Mutational analysis of a minibinder against Nocardia FabZ

The binder covers an exposed strand edge and the neighbouring helix and loops of FabZ, the 3-hydroxyacyl-[acyl-carrier-protein] dehydratase from Nocardia. All structures and binding effects described here are computed, and none is measured.

Target sequence: MTGPVASPIPAGPRARPLSDGEFEAERTVVATDPYQAGHYPDYLIYPGVFIVENVVRAAKDALAQRIPGGAGALRCLRSARFTAPVRPGDRLVVRGKFSVDRSAERIEVRARCVRGDGVAAATVRLAFALNGGADAGIR

Starting binder, 74 residues: SRERRILNFREGGVRVRARIDRARSPDDDIDFFVIDIEASLEDDDDASDDRFIRVLARVLARIFRFAYERFFRR

Predicted starting complex, target first:
């Protein structure tokens, strides 16, 4: 029943809301096949691709819980910095915070991604469109 | 810098800028890159998250492959 363009990353656990627009999500990284024909078969590529998608999924889930209407479309990867590898079997914790920029009509998300052994693997900053009904603010 | 590369390109309606610096992995057995990436949709038309994410996946794979070939391969 999954769509034909579904992400290779399995659906993760739901984001857990914290205080002040913070959220957390954790998952064990599993193998996916980003190395199909026509893709780069280098395992050094794998963590970056899947880290960003994990952050996007966690952020959207957290926003759906906290902002009426949830997030609009992802408009921008403002930055992604990758500082350590993440391999299948690693535990990855995404800890993020969102804020609403009403003048720019964007929802900004900043996240840190840390391996289960405590090593920082990435930081990611995203901007989502602000849905028209999301003016009510954070609950 | 001889261990730094800057890439600017467009792909799939997405404008990309990346900076790649060679680094040692905190895991001793692997060379690694510190990579800083910006990417944004060029067109204000609404694009679905699925499309942007798929373009990003392709872009990231391209950037990591480029870095690997420039700094660590023959």
């Amino acid at each position: 029943m999954t769509g034909p363009v579904a992400s290779p990353i399995p659906a993760g656990p739901r984001a857990r809301p914290l205080s002040d627009g913070e959220f957390e999500a954790e998952r064990t990284v599993v193998a996916t096949d980003p190395y199909q024909a026509g893709h780069y078969p280098d395992y050094l590529i794998y963590p970056g691709v899947f880290i960003v998608e994990n952050v996007v999924r966690a952020a959207k889930d957290a926003l759906a819980q906290r902002i009426p209407g949830g997030a609009g479309a992802l408009r921008c990867l403002r930055s992604a910095r990758f500082t350590a590898p993440v391999r299948p079997g690693d535990r990855l914790v995404v800890r993020g915070k969102f804020s609403v920029d009403r003048s720019a009509e964007r929802i900004e998300v900043r996240a840190r991604c840390v391996r289960g052994d405590g090593v920082a693997a990435a930081t990611v900053r995203l901007a989502f469109a602000l849905n028209g009904g999301a003016d009510a603010g954070i609950r | 810098s001889r261990e730094r590369r800057i890439l600017n390109f467009r792909e799939g309606g997405v404008r990309v800028r990346a900076r790649i610096d060679r680094a040692r992995s905190p895991d001793d057995d692997i060379d690694f890159f510190v990579i800083d990436i910006e990417a944004s949709l060029e067109d204000d038309d609404d694009a679905s998250d699925d499309r942007f994410i798929r373009v990003l996946a392709r872009v990231l794979a391209r950037i990591f492959r480029f870095a690997y070939e420039r700094f660590f391969r023959r």

Target residues are labelled as such throughout, and all others belong to the binder. Initially, the binder's third strand pairs with the target's edge strand, forming backbone hydrogen bonds from I35, A39, I37 and L41 to target F82, L77, A80 and R75, respectively. The binder's helix lies alongside, and acidic side chains meet the target's basic ones. Each variant is compared with the parent, the best design up to that point.

(1) The E38→Q variant is predicted to bind on par with the parent. This strand position only grazes target L77 and R78, and glutamine adds a marginal contact with target S79. The negative charge appears to contribute little, and the parent is retained.

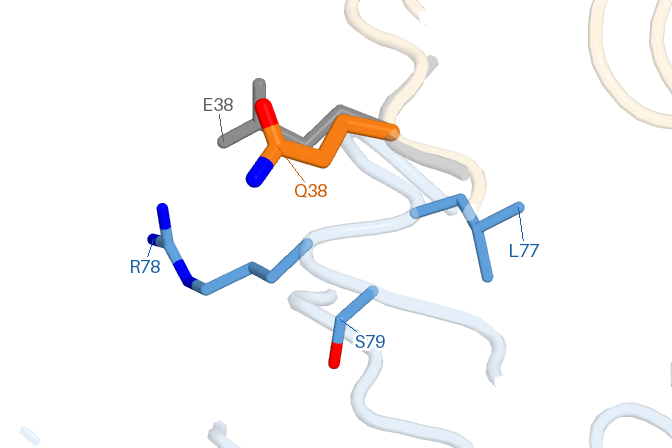
E38→Q beside target L77, R78 and S79, with the old side chain in gray, the new one in orange and target residues in blue. The close-ups each come from a single predicted structure, whose polar contacts are dashed; a bond that most other predictions lack is treated as absent in the text.

(2) The D36→E substitution is neutral with respect to predicted affinity. The longer strand side chain keeps the salt bridge to target R81, although it no longer rests against that residue. Either acid seems able to reach the flexible arginine. The parent stays unchanged.

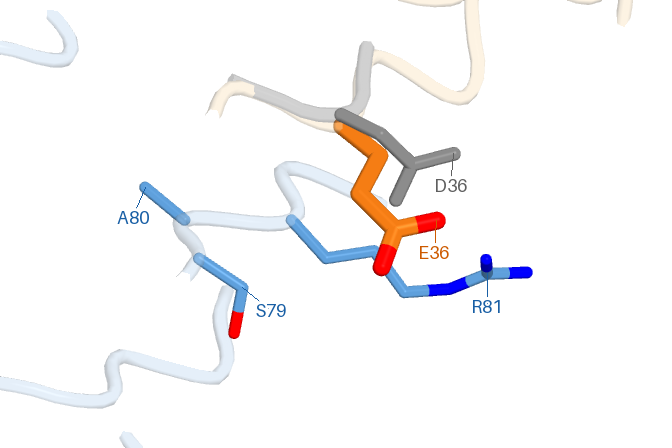
D36→E with target S79, A80 and R81.

(3) Should D45→Y be adopted, the target is expected to be held about equally tightly. The loop backbone loses its hydrogen bond to target R75, which tyrosine merely brushes. That bond also disappears in variants 1 and 2, suggesting that it is dispensable. The mutation is not kept.

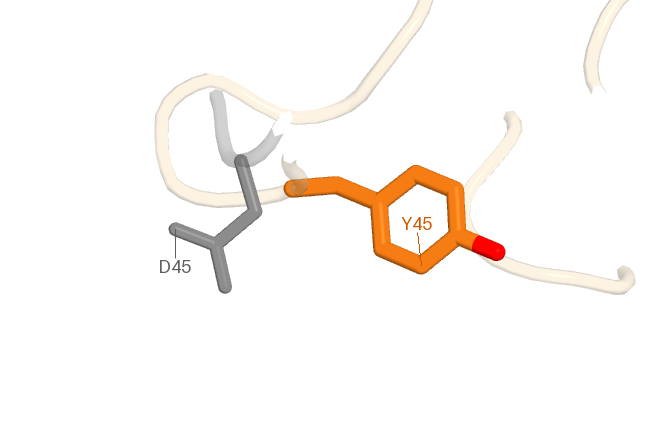
D45→Y, with no target residue near enough to be drawn.

(4) With D36→E + D45→N + F64→P + R65→I included, the binder is predicted to underperform the parent. In the helix, F64 gives up target I45, G48 and F82, R65 gives up target Y40, and the pose shifts. Proline removes an aromatic surface and tends to break helices, making it a plausible cause, though not an isolated one. The set is discarded.

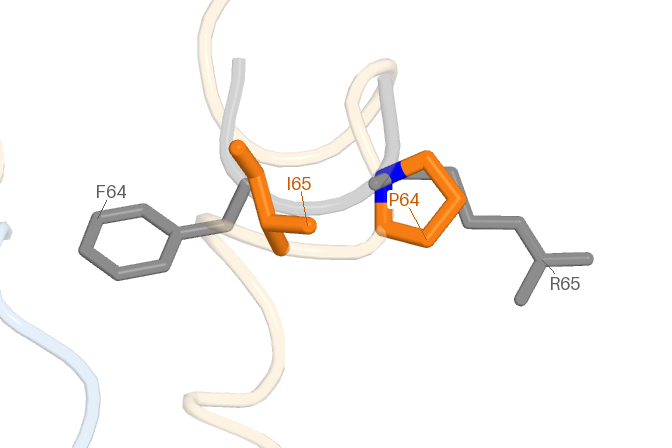
F64→P + R65→I, with the old binder overlaid on the new pose and no target residue within drawing range.

(5) For the D43→Q variant, computed binding is comparable to that of the parent. Neither side chain makes a lasting target contact from this loop, so removing the charge probably changes little at the interface. The parent is retained.

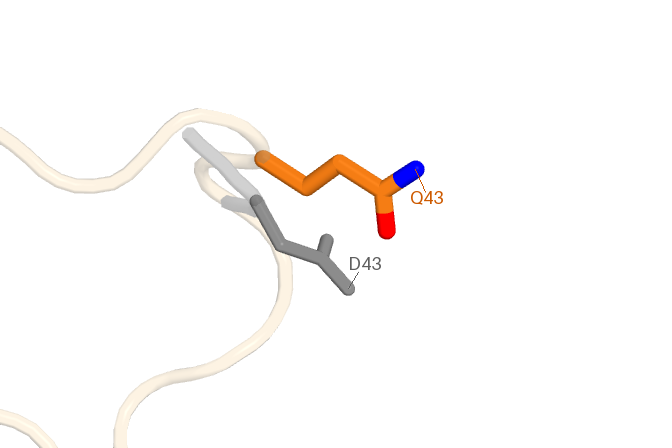
D43→Q, with no target residue close enough to show.

(6) The F32→Y + E38→K + A39→K + I53→E combination reduces predicted affinity. Y32 adds a hydrogen bond to the backbone of target T83, and helix residue E53 forms a salt bridge with target K60. However, position 39 loses its backbone pairing with target L77, and the pose shifts. Two new lysines near target R78 may be electrostatically unfavorable. None of these mutations is kept.

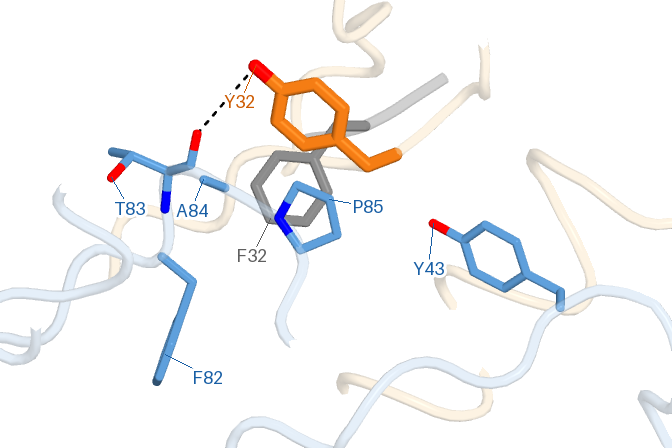
F32→Y with target Y43, F82, T83, A84 and P85.

(7) Should F33→Q be adopted, the target is predicted to be held more weakly. Both side chains make only glancing contact with target F82, so direct contacts do not explain the result. Loop residue P26 loses target A84 and V119, which may mean that the aromatic ring supports the binder's local structure. F33 is retained.

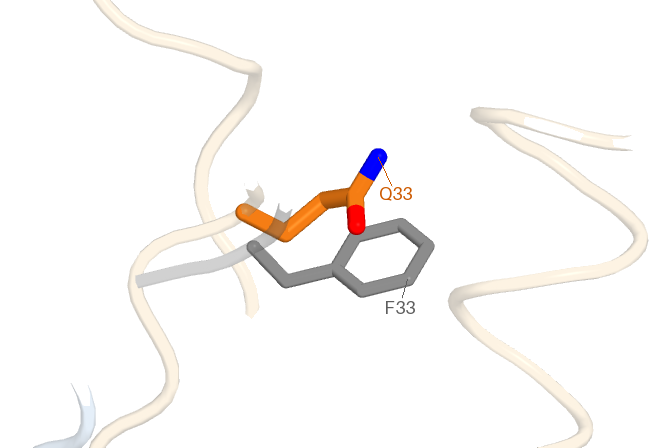
F33→Q, with no target residue near enough to appear.

(8) With L60→E included, the binder is predicted to outbind the parent. Leucine at this helix position rests against target V49, V52 and F82. Glutamate instead lies against target H39, P47, G48 and V49 and hydrogen-bonds to the backbone of the last two. These residues begin a target helix, where free backbone NH groups would suit a carboxylate. F32 and F33 also gain contact with target Y40. This variant becomes the parent.

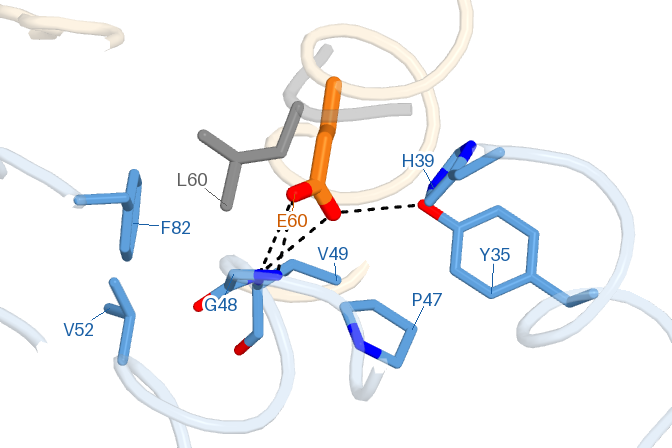
L60→E with target Y35, H39, P47, G48, V49, V52 and F82.

(9) Modelled binding of the A47→L variant is level with that of the parent. Alanine in this loop skims target A73 and R75, while leucine finds no consistent contact. The added hydrophobic surface apparently goes unused, and the mutation is not carried forward.

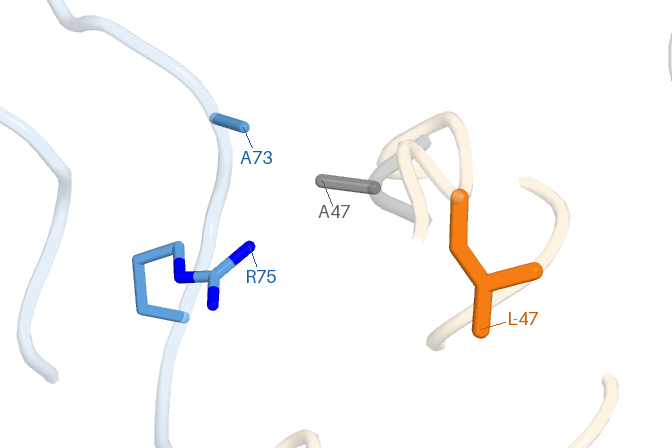
A47→L beside target A73 and R75.

(10) The F33→N + D36→Q + E60→D + R74→M combination greatly reduces predicted affinity. D60 still touches target V49 but loses both backbone hydrogen bonds, presumably because it is too short. N33 loses target Y40, and Q36 cannot form the salt bridge to target R81. Position 74 remains away from the interface. The losses cannot be weighed separately, and the parent stands.

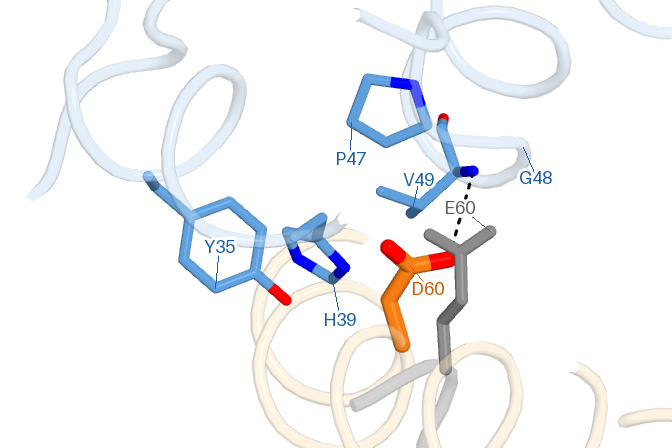
E60→D with target Y35, H39, P47, G48 and V49.

(11) Should D27→E + D29→L + I37→T + F64→L be adopted, the target is expected to be held more weakly. T37 keeps its backbone pairing with target A80 but, being smaller and more polar, loses side-chain contact with target L77. E27 lacks the salt bridge to target R115, and those from D36 and D44 also vanish. L64 preserves contact with target H39 and Y40, while L29 makes none. No single cause is established, and the set is dropped.

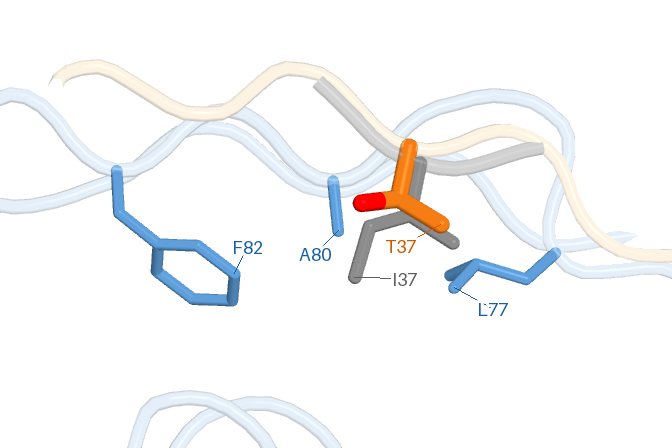
I37→T with target L77, A80 and F82.

(12) With I35→L + D43→F + D49→E + E60→V included, the binder is predicted to fall far short of the parent. Valine has no side-chain hydrogen-bond acceptor and only grazes target V49. In the same helix, E49 keeps the salt bridge to target K60 but loses the hydrogen bond to the backbone of target L74. Added contact between L35 and target F82 evidently does not compensate. The parent is retained.

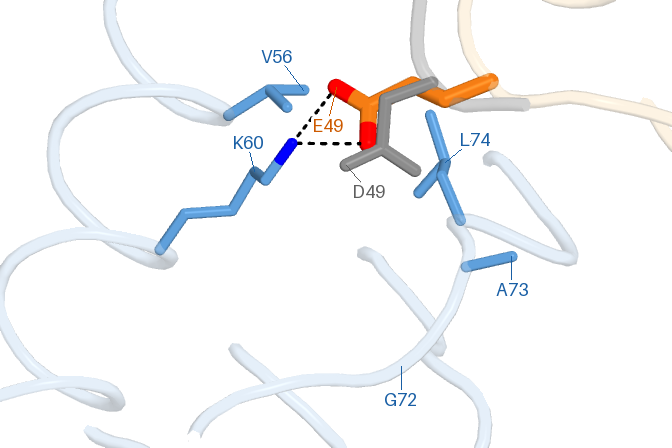
D49→E with target V56, K60, G72, A73 and L74.

(13) Computed binding of the S25→E + D28→P + D31→E + E60→K variant is much weaker than that of the parent. K60 touches target V49 without the hydrogen bonds of glutamate, and its positive charge should suit the start of a helix poorly. E25 also loses contact with target P85. The set is dropped. Although never isolated, replacement of E60 accompanies a large predicted loss here and in variants 10 and 12.

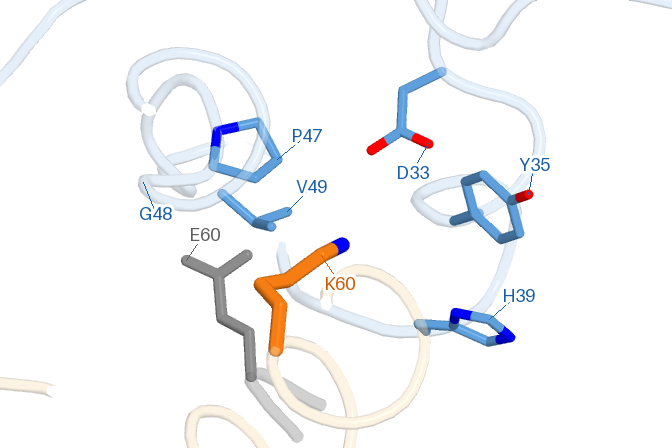
E60→K with target D33, Y35, H39, P47, G48 and V49.

(14) The S25→V + E38→Q + L56→N + Y68→L combination sharply reduces predicted affinity. No reliable pose emerges, so the new contacts are unknown. In the parent, S25 meets target P85, while helix residues L56 and Y68 meet target L77 and P41. E38→Q was neutral in an earlier background, and placing polar asparagine against a leucine is one possible explanation. The parent stays.

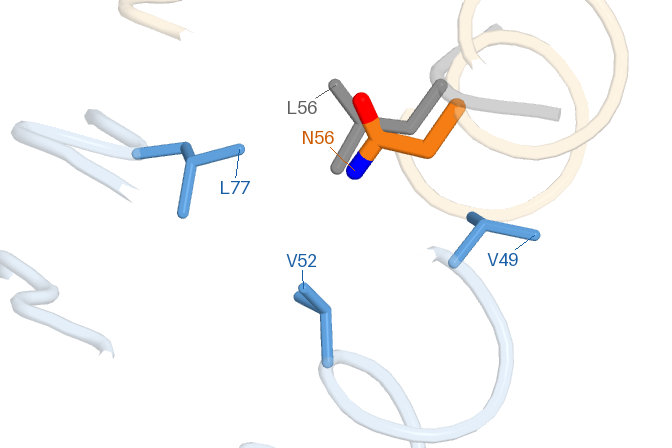
L56→N with target V49, V52 and L77.

(15) Should L41→A be adopted, the target is predicted to be held less tightly. Backbone pairing with target R75 survives at this end of the strand, but side-chain contact with it disappears. Leucine probably covers the aliphatic part of the arginine, which a methyl group cannot reach. L41 is retained.

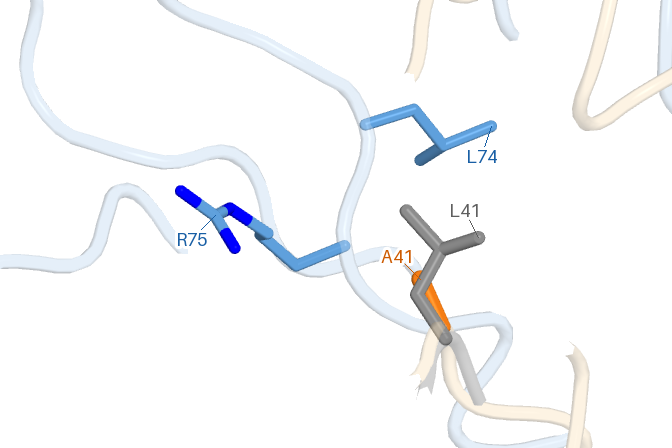
L41→A beside target L74 and R75.

(16) With D27→E + V34→I + D36→E + D50→A included, the binder is expected to outbind the parent. The larger I34 settles against target T83, where valine makes only slight contact, and neighbouring I35 gains target F82. E36 maintains the salt bridge to target R81, E27 gives up the one to target R115, and position 50 has no lasting contact. Closer strand packing may explain the gain, but no mutation can be credited alone. This variant becomes the parent.

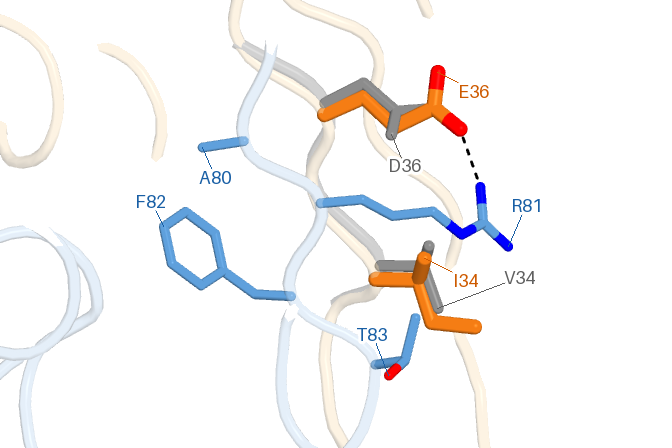
D36→E + V34→I with target A80, R81, F82 and T83.

(17) The A39→I + D49→V + F64→Y + Y68→S variant is predicted to bind far more weakly than the parent. V49 touches target V56 but forfeits the salt bridge to target K60 and the hydrogen bond to target L74. S68 loses target H39 and P41. These losses appear to outweigh a new hydrogen bond from Y64 to target Y40. I39 gains side-chain contact with target L77 as I37 loses it. The set is discarded.

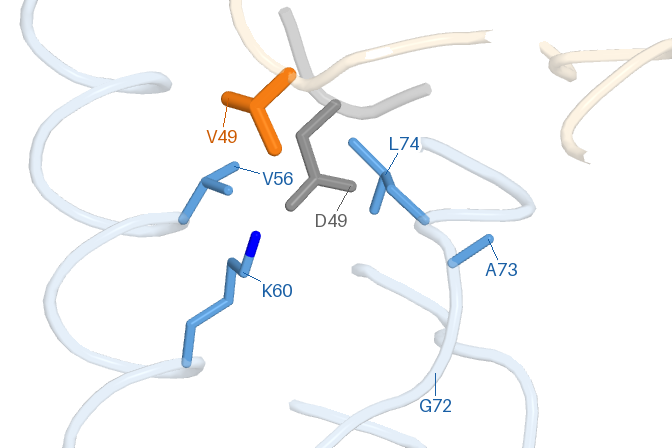
D49→V with target V56, K60, G72, A73 and L74.

(18) The E36→Y + I37→Y + A39→G + D49→E combination strongly reduces predicted affinity. Y36 replaces the salt bridge to target R81 with a hydrogen bond, and Y37 exchanges target L77 for A80 and F82. E49 again misses the backbone of target L74. Strand pairing persists, although glycine may loosen it. Individual effects are unresolved, and the parent stands.

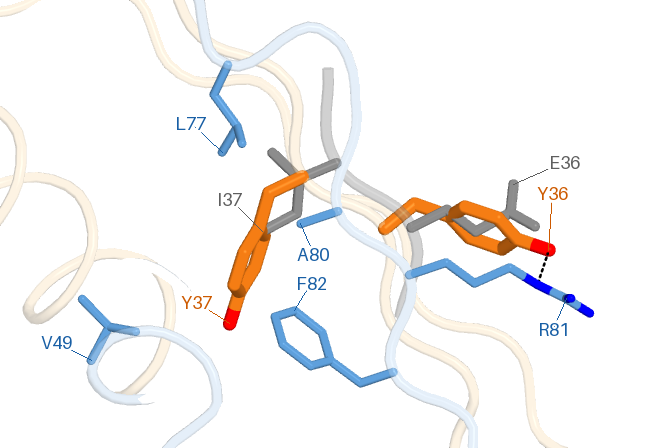
I37→Y + E36→Y with target V49, L77, A80, R81 and F82.

The best design is variant 16, which carries D27→E + V34→I + D36→E + D50→A + L60→E. It is predicted to bind far better than the starting design, with a confidently modelled interface.

Final binder: SRERRILNFREGGVRVRARIDRARSPEDDIDFFIIEIEASLEDDDDASDARFIRVLARVEARIFRFAYERFFRR

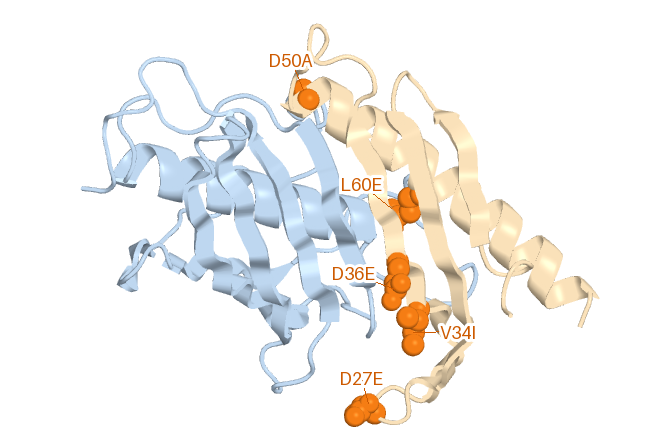
The final complex, with the target in pale blue, the binder in pale orange and side chains that differ from the start as orange spheres.

The predictions favor a binder that pairs with the target's edge strand through positions 35, 37, 39 and 41 and places glutamate at 60 against the backbone of target G48 and V49. Single mutations support E60, a substantial hydrophobic side chain at 41 and phenylalanine at 33. Combined mutations give weaker support for an acid at 36 facing target R81, aspartate at 49 reaching target K60 and L74, and aliphatic residues at 34, 37 and 56. Aromatic residues at 32, 64 and 68 cover the target loop from H39 to P41, although leucine at 64 preserves those contacts.

Positions 38, 43, 45 and 47 tolerate the single changes tested. The predictions argue against shortening, neutralizing or reversing the charge of E60, trimming L41 and making position 33 polar. Less certainly, they also disfavor proline in the helix and lysines near the target's arginine-rich strand.